# Reading a Nanobody Interface, One Mutation at a Time

Target, an mRNA interferase from Bacteroidota (possibly one domain of it): MVTKPFEIYLANLNQKKGHEVGKTRPVVVVHSQLIEGLLTTSMICPITTQLSSATLLRVHIPFQDAATTGLSGPSDVIVDQIRSIDNQRLIKKLGELPSAQAEQLQKNLQTILAV

Starting nanobody: EVQLVESGGGLVQPGGSLRLSCTASGMFPSNNRMGWYRQAPGNQRELAATITTGGYTNYADSVKGRFTISRDKNTVYLQMNSLKPEDTAVYYCHLSFLDRDGFYHEYWGQGTQVTVSS

Co-folded model of the target and the binder:
Amino acid sequence: MVTKPFEIYLANLNQKKGHEVGKTRPVVVVHSQLIEGLLTTSMICPITTQLSSATLLRVHIPFQDAATTGLSGPSDVIVDQIRSIDNQRLIKKLGELPSAQAEQLQKNLQTILAV
Amino acid sequence: EVQLVESGGGLVQPGGSLRLSCTASGMFPSNNRMGWYRQAPGNQRELAATITTGGYTNYADSVKGRFTISRDKNTVYLQMNSLKPEDTAVYYCHLSFLDRDGFYHEYWGQGTQVTVSS
């Protein structure tokens, strides 16, 4: 499996192996395309429906982008919960982050990571 | 419990039309996505069309311009025009949503057969 930057997947983030219904949540891939196919893991940020006004730690995904993102309601990317997960935890692709939100996510990540 | 009740499938000649409907019942969030996926024998289930409660639609390239998805609250309709033999499949109603904790849920109908044949 090869993931690309800013793709949105359903992922199983619990410690158990598998595909159990009700245990998946959306995540956005944040690693560089330069490392596509080199790793069996992906770097991701989770997506939540519990919205916040915290602009550095959150990137808002408005509902109007649902055709592109595959999401079913307004959502936030949780920028500071970036983590690496095994690709086997990625269940299916929902869509992609639109370019405006992808650009904002890159800026927020650079700031938080001091690069 | 969430239930999906589908109707409207059948046999139709090439060039004909069918209208599918599906009603979702049970407890689920007001923001959700409903639509139709289809599966021909020997193939994987694939998207045909989806629509959100906000009215945002998504179509497979193979059906654009021929199929129209619409929705009235928890009932979704698929108007299928200019039907081709390649449209022959079982069409499954689909409901998906994120719950308030952010977890994904999806439900499938039992499927309705659409057959396009002379």

mRNA interferases are enzymes that cut messenger RNA. Every structure and outcome here is computed, not measured; whether any of these designs truly binds is unknown. Residues are numbered sequentially along each chain shown.

Where does the nanobody sit? Its loops meet a mixed surface on the target: strand residues such as Leu10, Arg25, Pro26 and Thr48, loop residues from Phe63 to Pro74, and the small helical pair Ala66 and Ala67.

What holds the starting design there? In CDR1, the side chain of Arg33 hydrogen-bonds to the backbone of the target's Ala66 and Leu71. In CDR2, Thr52 and Tyr56 rest on the target's Phe63. CDR3 does the most: Leu98 lies against the target's Pro26 and Thr49, Phe103 against its Lys23 and Arg25, and Tyr104 against its Leu10. The backbones of Asp99, Arg100 and Asp101 add hydrogen bonds, while Tyr104 and Glu106 also reach the target's Lys92.

## 1. Positions 96 and 103

Are the CDR3 mutations S96D and F103Y, made together, favourable or unfavourable for binding?

Favourable, by a large predicted margin, and both enter the working design. Tyr103 keeps the contacts Phe103 had with the target's Lys23 and Arg25. Asp96, like Ser96, only grazes the target's Ser72. Nearby, the binder's Arg33 trades its hydrogen bond to the backbone of Ala66 for one to that of Gly70. Tyrosine's added hydroxyl may suit the charged, polar surroundings, but the pair is not separated here, so neither mutation can claim the gain.

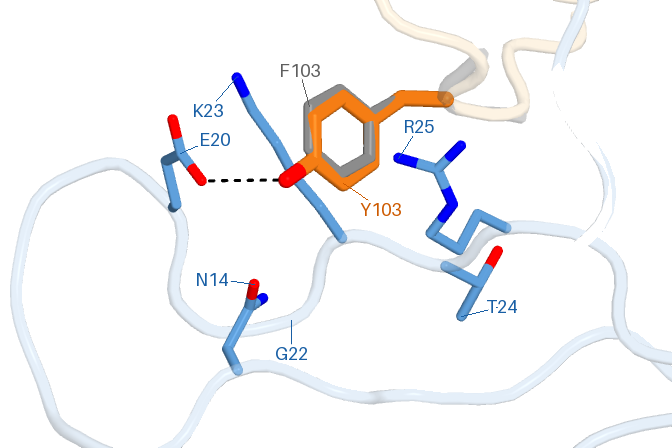
F103Y in close-up, with the old side chain gray, the new one orange and target residues, including Lys23 and Arg25, blue. Throughout, dashed lines are the polar contacts of just the one model drawn; the text goes by what most predictions agree on, which may be fewer bonds.

## 2. Position 98

What is the binding outcome of L98I in CDR3?

A large predicted reduction, so the working design keeps leucine. Leu98 sits against the target's Pro26 and Thr49, and its backbone hydrogen-bonds to the target's Ser72. With Ile98 the model settles on no reliable placement, so its contacts cannot be read. The two side chains are equally greasy and equal in size, which suggests that shape matters here.

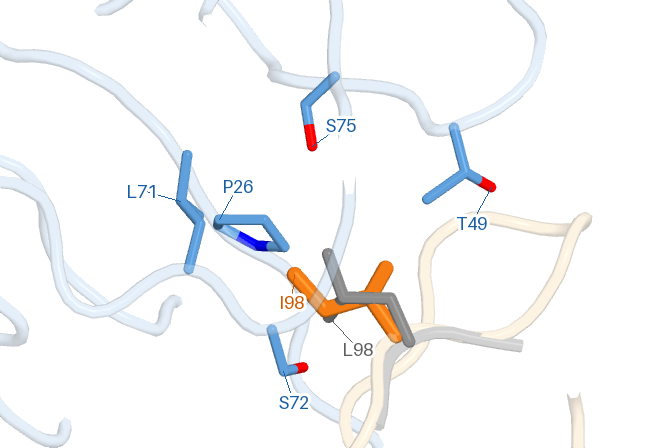
L98I laid onto the earlier design's pose, with the target's Pro26, Thr49 and Ser72 among the residues drawn.

## 3. Position 102

Does G102S, in CDR3, cost us anything in binding to the target?

No, binding is predicted to improve, and Ser102 joins the working design. Gly102 has only faint contact with the target's Thr24 to Thr49 strands. Ser102 hydrogen-bonds to the side chains of the target's Thr48 and Thr49 and to the backbone of Thr49. In exchange, backbone hydrogen bonds from the binder's Arg100 to Thr49 and from Asp101 to Arg25 disappear. A small polar side chain probably suits this threonine-lined patch, and here the mutation stands alone.

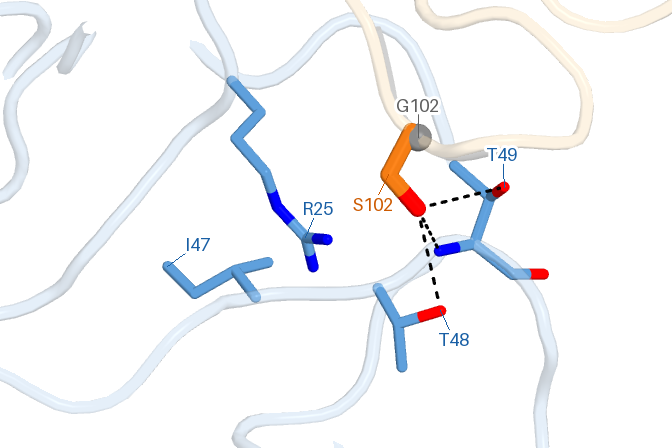
G102S in close-up, with the target's Arg25, Ile47, Thr48 and Thr49 drawn.

## 4. Positions 103 and 104

Are Y103K and Y104M, neighbours in CDR3, favourable or unfavourable as a pair?

Unfavourable, with a large predicted loss; both tyrosines stay. Tyr103 rests on the target's Lys23 and Arg25, while Tyr104 covers its Leu10 and shares a backbone-to-backbone hydrogen bond with its Thr24. The candidate yields no dependable pose. Lysine would put a positive charge near two others, a plausible source of repulsion, but the separate effect of Met104 is unknown.

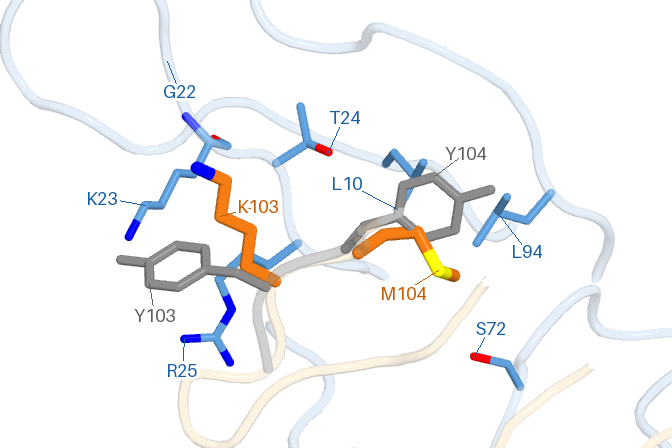
Y103K and Y104M laid onto the earlier design's pose, with the target's Leu10, Lys23, Thr24 and Arg25 among the residues drawn.

## 5. Position 98 again

What is the binding outcome of L98T?

A plain predicted reduction, so Leu98 remains. Thr98 still touches the target's Thr49 and keeps the backbone hydrogen bond to Ser72, but contact with Pro26 is gone. Elsewhere, the binder's Ser102 loses its side-chain hydrogen bond to Thr49, and Tyr103 comes away from Arg25. Threonine is smaller and more polar than leucine, so it likely fills this greasy spot less well.

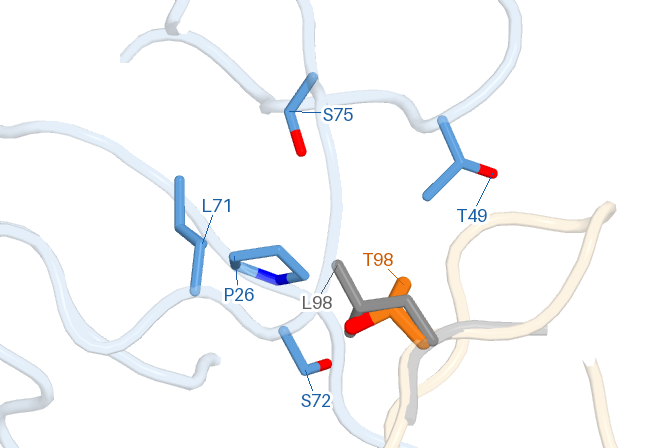
L98T in close-up, with the target's Pro26, Thr49 and Ser72 among the residues drawn.

## 6. Positions 56, 58 and 96

Does combining Y56H and N58Y in CDR2 with D96T in CDR3 cost us anything in binding?

Yes, binding is predicted to weaken, and none of the three is kept. His56 holds the contacts of Tyr56 with the target's Phe63 and Gln64, and adds a side-chain hydrogen bond to the backbone of Phe63. Tyr58, however, only brushes the target's Ala67, where Asn58 made firm contact. Thr96 changes little at the target's Ser72. The weaker touch at Ala67 may contribute, though three mutations made together cannot be told apart.

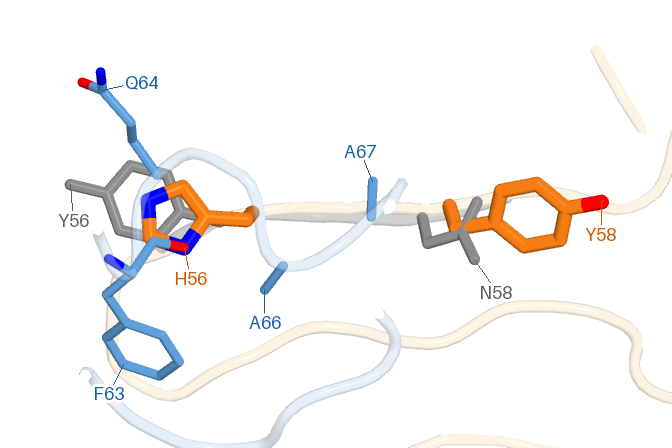
Y56H and N58Y in close-up, with the target's Phe63, Gln64, Ala66 and Ala67 drawn.

## 7. Positions 58 and 103

Are N58Y and Y103L, one in CDR2 and one in CDR3, favourable or unfavourable together?

Unfavourable, and the predicted drop is large; the working design is unchanged. Before the swap, Asn58 meets the target's Ala67 and Tyr103 meets its Lys23 and Arg25. Afterwards the model gives no trustworthy view of either residue. Leucine lacks tyrosine's aromatic ring and hydroxyl, which may matter beside those charged residues, but Tyr58 could equally share the blame.

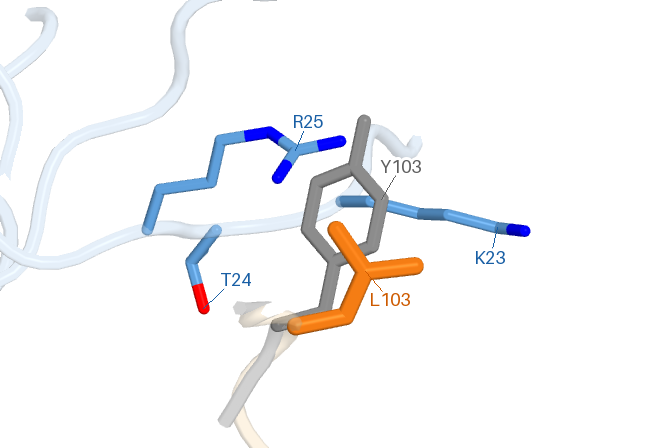
Y103L in close-up, with the target's Lys23, Thr24 and Arg25 drawn.

## 8. Position 99

What is the binding outcome of D99E in CDR3?

A large predicted reduction; aspartate stays. Asp99 contacts the target through its backbone, which hydrogen-bonds to Thr49. Its side chain has no listed contact, and the pose with Glu99 is too uncertain to interpret. Glutamate keeps the negative charge but is longer, so length may be the problem. The contacts themselves do not explain the result.

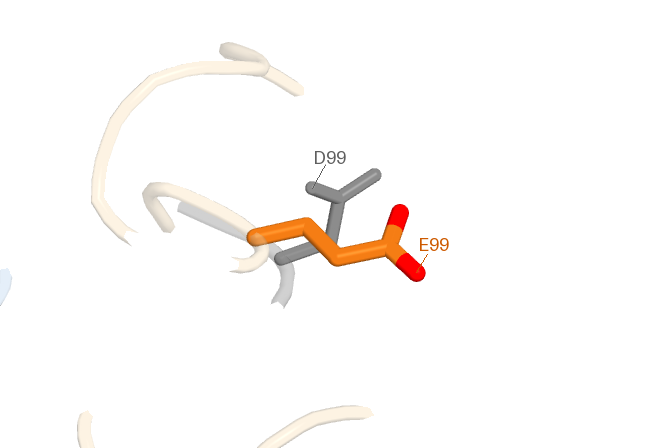
D99E laid onto the earlier design's pose, with no target residue close enough to be drawn.

## 9. Position 58 alone

Does N58I, in CDR2, cost us anything in binding to the target?

Yes, a great deal of binding is predicted to be lost, and Asn58 is retained. Asn58 sits against the target's Ala67; for Ile58 there is no firm pose to compare. Isoleucine is bulkier than asparagine, as is the tyrosine tried earlier, so this position may have little room for size.

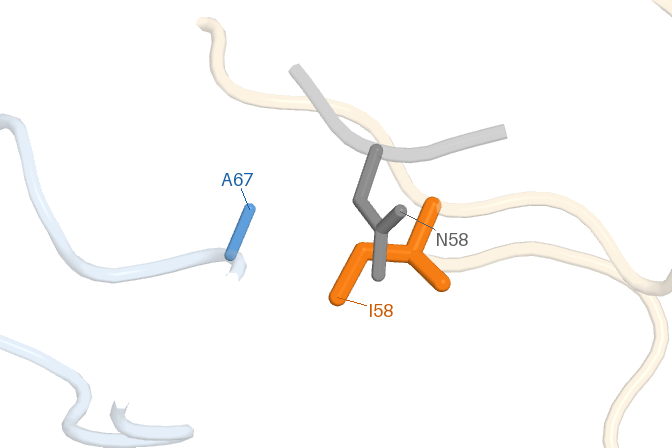
N58I in close-up, with the target's Ala67 drawn.

## 10. Positions 33 and 56

Are R33G in CDR1 and Y56F in CDR2 favourable or unfavourable as a pair?

Unfavourable, by a wide predicted margin, so both original residues remain. Arg33 hydrogen-bonds through its side chain to the backbone of the target's Gly70 and Leu71 and lies on its Ser72. Tyr56 covers the target's Phe63 and Gln64. The new placement is not reliable, but glycine has no side chain with which to replace arginine's contacts, a likely part of the loss. Phe56 is not tested separately.

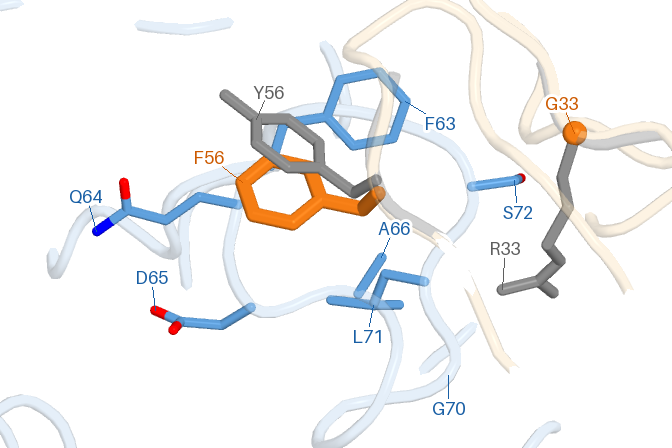
R33G and Y56F laid onto the earlier design's pose, with the target's Phe63, Gln64, Gly70 and Leu71 among the residues drawn.

## 11. Positions 56, 97 and 100

What is the binding outcome of Y56T in CDR2 with F97H and R100K in CDR3?

A predicted improvement, and all three mutations enter the working design. Thr56 gives up tyrosine's broad contact with the target's Phe63 and Gln64, but its side chain hydrogen-bonds to the backbone of Gln64. His97 merely skims the target's Ser72, as Phe97 does. Lys100 keeps the backbone hydrogen bond to Gln50 and the positive charge. Leu98 loses its backbone hydrogen bond to Ser72, so the contacts do not clearly account for the gain, nor say which mutation brings it.

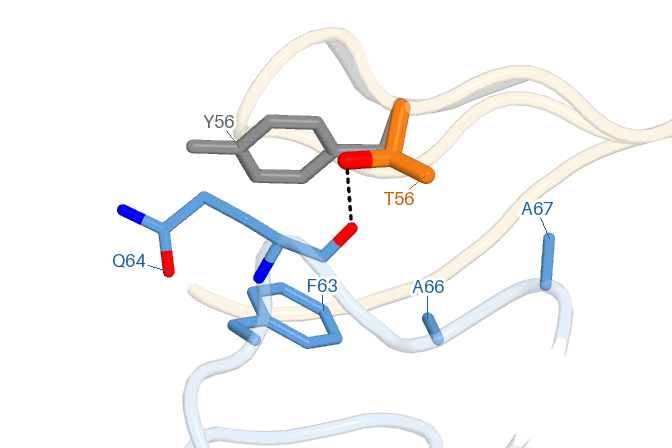
Y56T in close-up, with the target's Phe63, Gln64, Ala66 and Ala67 drawn.

## 12. Positions 33 and 56 again

Does pairing R33L with T56E cost us anything in binding?

Yes, the predicted loss is large, and the working design keeps Arg33 and Thr56. Leu33 still touches the target's Ser72 but loses the hydrogen bonds to the backbone of Gly70 and Leu71, as expected of a side chain that cannot form them. Glu56 finds replacements, lying on Gln64 and hydrogen-bonding to the backbone of Ala66. The binder's Asn31 also leaves the target's Pro74. The shares of the two mutations remain unresolved.

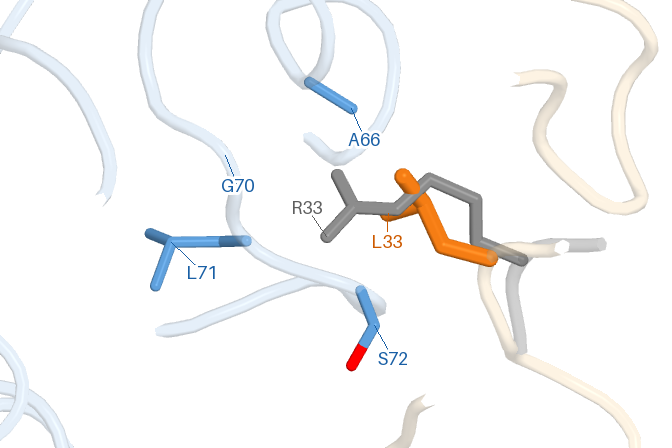
R33L in close-up, with the target's Ala66, Gly70, Leu71 and Ser72 drawn.

## 13. Positions 100 and 101

Are K100P and D101M, side by side in CDR3, favourable or unfavourable for binding?

Unfavourable, with a large predicted decline; neither is adopted. Lys100 hydrogen-bonds through its backbone to the target's Gln50, while Asp101 only skirts Arg25. The model cannot place the changed loop with confidence. Proline stiffens a backbone, which may disturb a residue that works through its backbone, though Met101 changes at the same time.

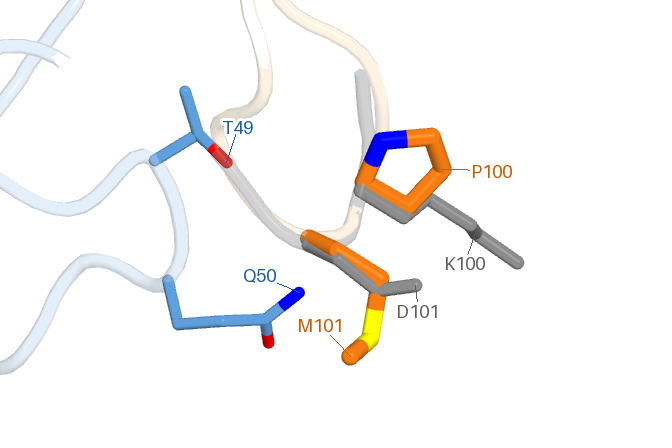
K100P and D101M laid onto the earlier design's pose, with the target's Thr49 and Gln50 drawn.

## 14. Positions 33 and 102

What is the binding outcome of R33Q in CDR1 with S102L in CDR3?

A steep predicted reduction, leaving the working design as it is. Arg33 holds the backbone of the target's Gly70 and Leu71, and Ser102 hydrogen-bonds to Thr48 and Thr49. No sound pose shows what replaces these contacts. Leucine cannot make serine's side-chain hydrogen bonds, which probably hurts, but the shorter, uncharged glutamine may hurt too.

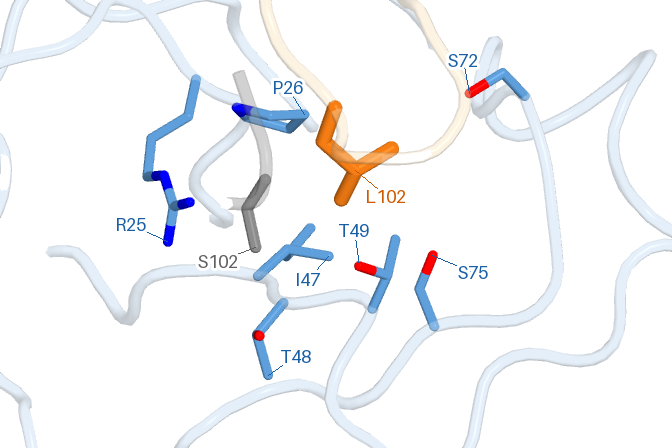
S102L in close-up, with the target's Ile47, Thr48 and Thr49 among the residues drawn.

## 15. Positions 33 and 104

Does R33Y, together with Y104L, cost us anything in binding to the target?

Yes, much of the binding is predicted to go, and both mutations are dropped. In the working design, Arg33 serves the target's Gly70, Leu71 and Ser72, while Tyr104 covers Leu10 and pairs backbone to backbone with Thr24. The candidate's own contacts are too uncertain to read. Tyr33 lacks arginine's positive charge and Leu104 lacks an aromatic ring; either could matter.

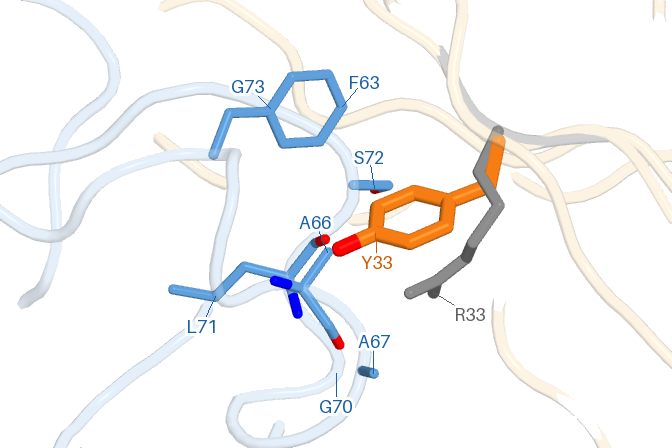
R33Y laid onto the earlier design's pose, with the target's Gly70, Leu71 and Ser72 among the residues drawn.

## 16. Positions 54, 96 and 98

Are G54M in CDR2 and D96Y and L98M in CDR3 favourable or unfavourable together?

Unfavourable, and strongly so by prediction; none is carried forward. Yet contacts multiply: Met54 reaches the target's Phe63 and Gln64, Tyr96 covers Leu71 and Ser72 and hydrogen-bonds to the backbone of Gly70, and Met98 spreads from Pro26 and Thr49 to Leu71 and Ser72. Meanwhile, Arg33 loses its hydrogen bond to Gly70, and Thr56 its bond to Gln64. Three larger side chains may crowd out those polar contacts, but the contacts do not settle it.

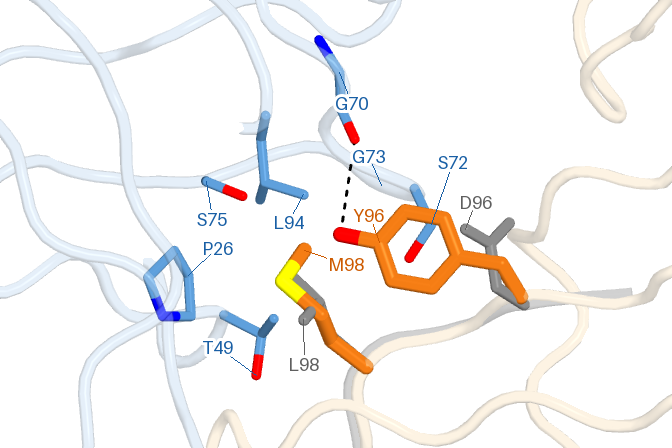
D96Y and L98M in close-up, with the target's Pro26, Thr49, Gly70 and Ser72 among the residues drawn.

## 17. Positions 52 and 98

What is the binding outcome of T52P in CDR2 with L98F in CDR3?

A large predicted reduction, so Thr52 and Leu98 stay. Pro52 keeps the target's Phe63 and adds Ala66. Phe98 still meets Pro26 but exchanges Thr49 for Leu10 and Leu71, and Arg33 loses its hydrogen bond to the backbone of Leu71. Phenylalanine is larger than leucine and may shift its neighbours, though Pro52 cannot be excluded as the cause.

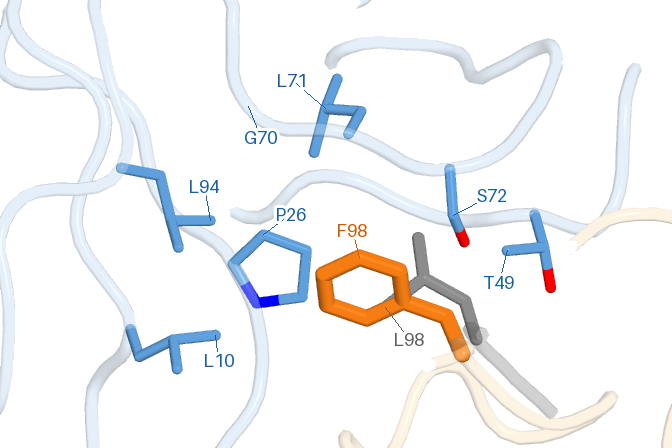
L98F in close-up, with the target's Leu10, Pro26, Thr49 and Leu71 among the residues drawn.

## 18. Positions 32 and 103

Does joining N32T in CDR1 to Y103H in CDR3 cost us anything in binding?

Yes, heavily, according to the prediction, and the working design stands. Thr32 repeats the light touch of Asn32 on the target's Phe63 and Ser72. His103 stays on Lys23 but loses Arg25, which Tyr103 also covers. Histidine's smaller ring may reach less of this surface, although Thr32 is never tested apart from it.

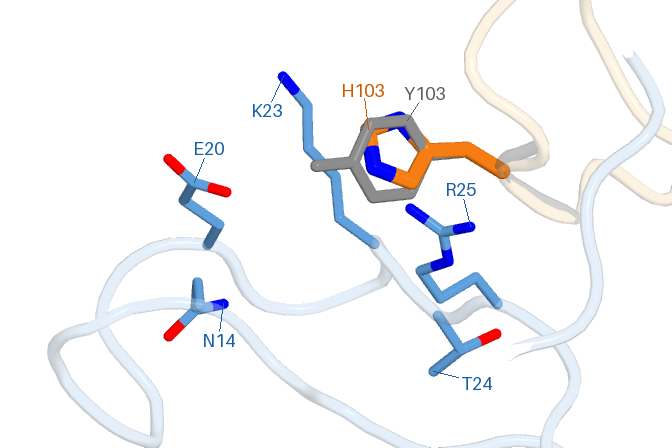
Y103H in close-up, with the target's Lys23, Thr24 and Arg25 among the residues drawn.

## 19. Positions 31 and 102

Are N31F in CDR1 and S102G in CDR3 favourable or unfavourable as a pair?

Unfavourable, with a large predicted loss, so neither is taken up. Phe31 keeps the contacts of Asn31 with the target's Phe63 and Pro74. Gly102 retains only a backbone hydrogen bond to Thr49, having no side chain to bond with Thr48 and Thr49. Asp101 regains its backbone hydrogen bond to Arg25, but Arg33 loses its bond to Leu71. The missing serine probably contributes; the part played by Phe31 is open.

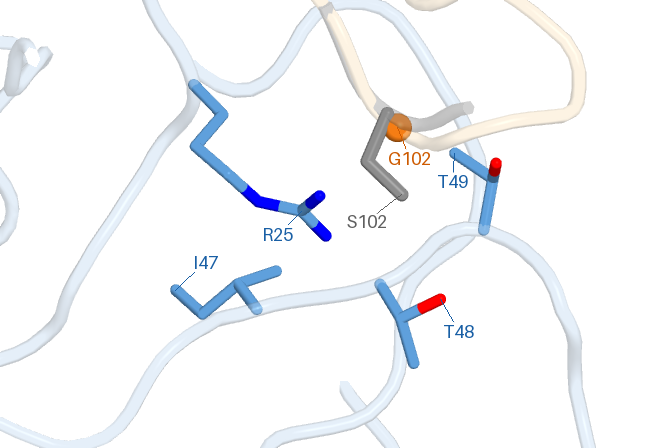
S102G in close-up, with the target's Arg25, Ile47, Thr48 and Thr49 drawn.

## The best design

Which design comes out on top? The one from candidate 11, which carries Y56T, S96D, F97H, R100K, G102S and F103Y and is predicted to be far better than the start.

Final nanobody: EVQLVESGGGLVQPGGSLRLSCTASGMFPSNNRMGWYRQAPGNQRELAATITTGGTTNYADSVKGRFTISRDKNTVYLQMNSLKPEDTAVYYCHLDHLDKDSYYHEYWGQGTQVTVSS

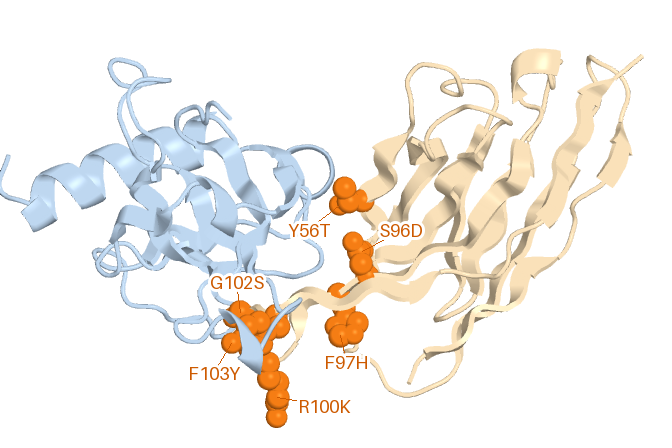
The whole final complex, with the target pale blue, the binder pale orange and the side chains that differ from the start shown as orange spheres.

## What this target wants from a binder

Which positions carry the interface? The predictions point mainly to CDR3, supported by Arg33 in CDR1 and a few small CDR2 residues.

What does each need? Position 98 favors leucine: isoleucine and threonine each do worse alone, and methionine and phenylalanine do worse in combinations. Position 102 favors serine, whose gain over glycine is seen in isolation and which suits the target's Thr48 and Thr49. Position 103 favors tyrosine against Lys23 and Arg25; lysine, leucine and histidine all fail there, though always in company. Tyr104 and Arg33 also look worth keeping, but their replacements were likewise never tested alone.

What about the quieter positions? Asp99 is best left alone, since even glutamate is predicted to cost a great deal. Asn58 seems to want nothing bulkier beside the target's Ala67. Threonine at position 56 belongs to the best design, but its own contribution is unproven, as are those of Asp96, His97 and Lys100.

What should be avoided? The predictions disfavor swapping Leu98 even for close relatives, and give no support to removing Arg33's side chain or to proline at position 52 or 100, with the caution that those changes came in pairs. They also warn against counting contacts: candidate 16 gains several and is still predicted to bind far worse.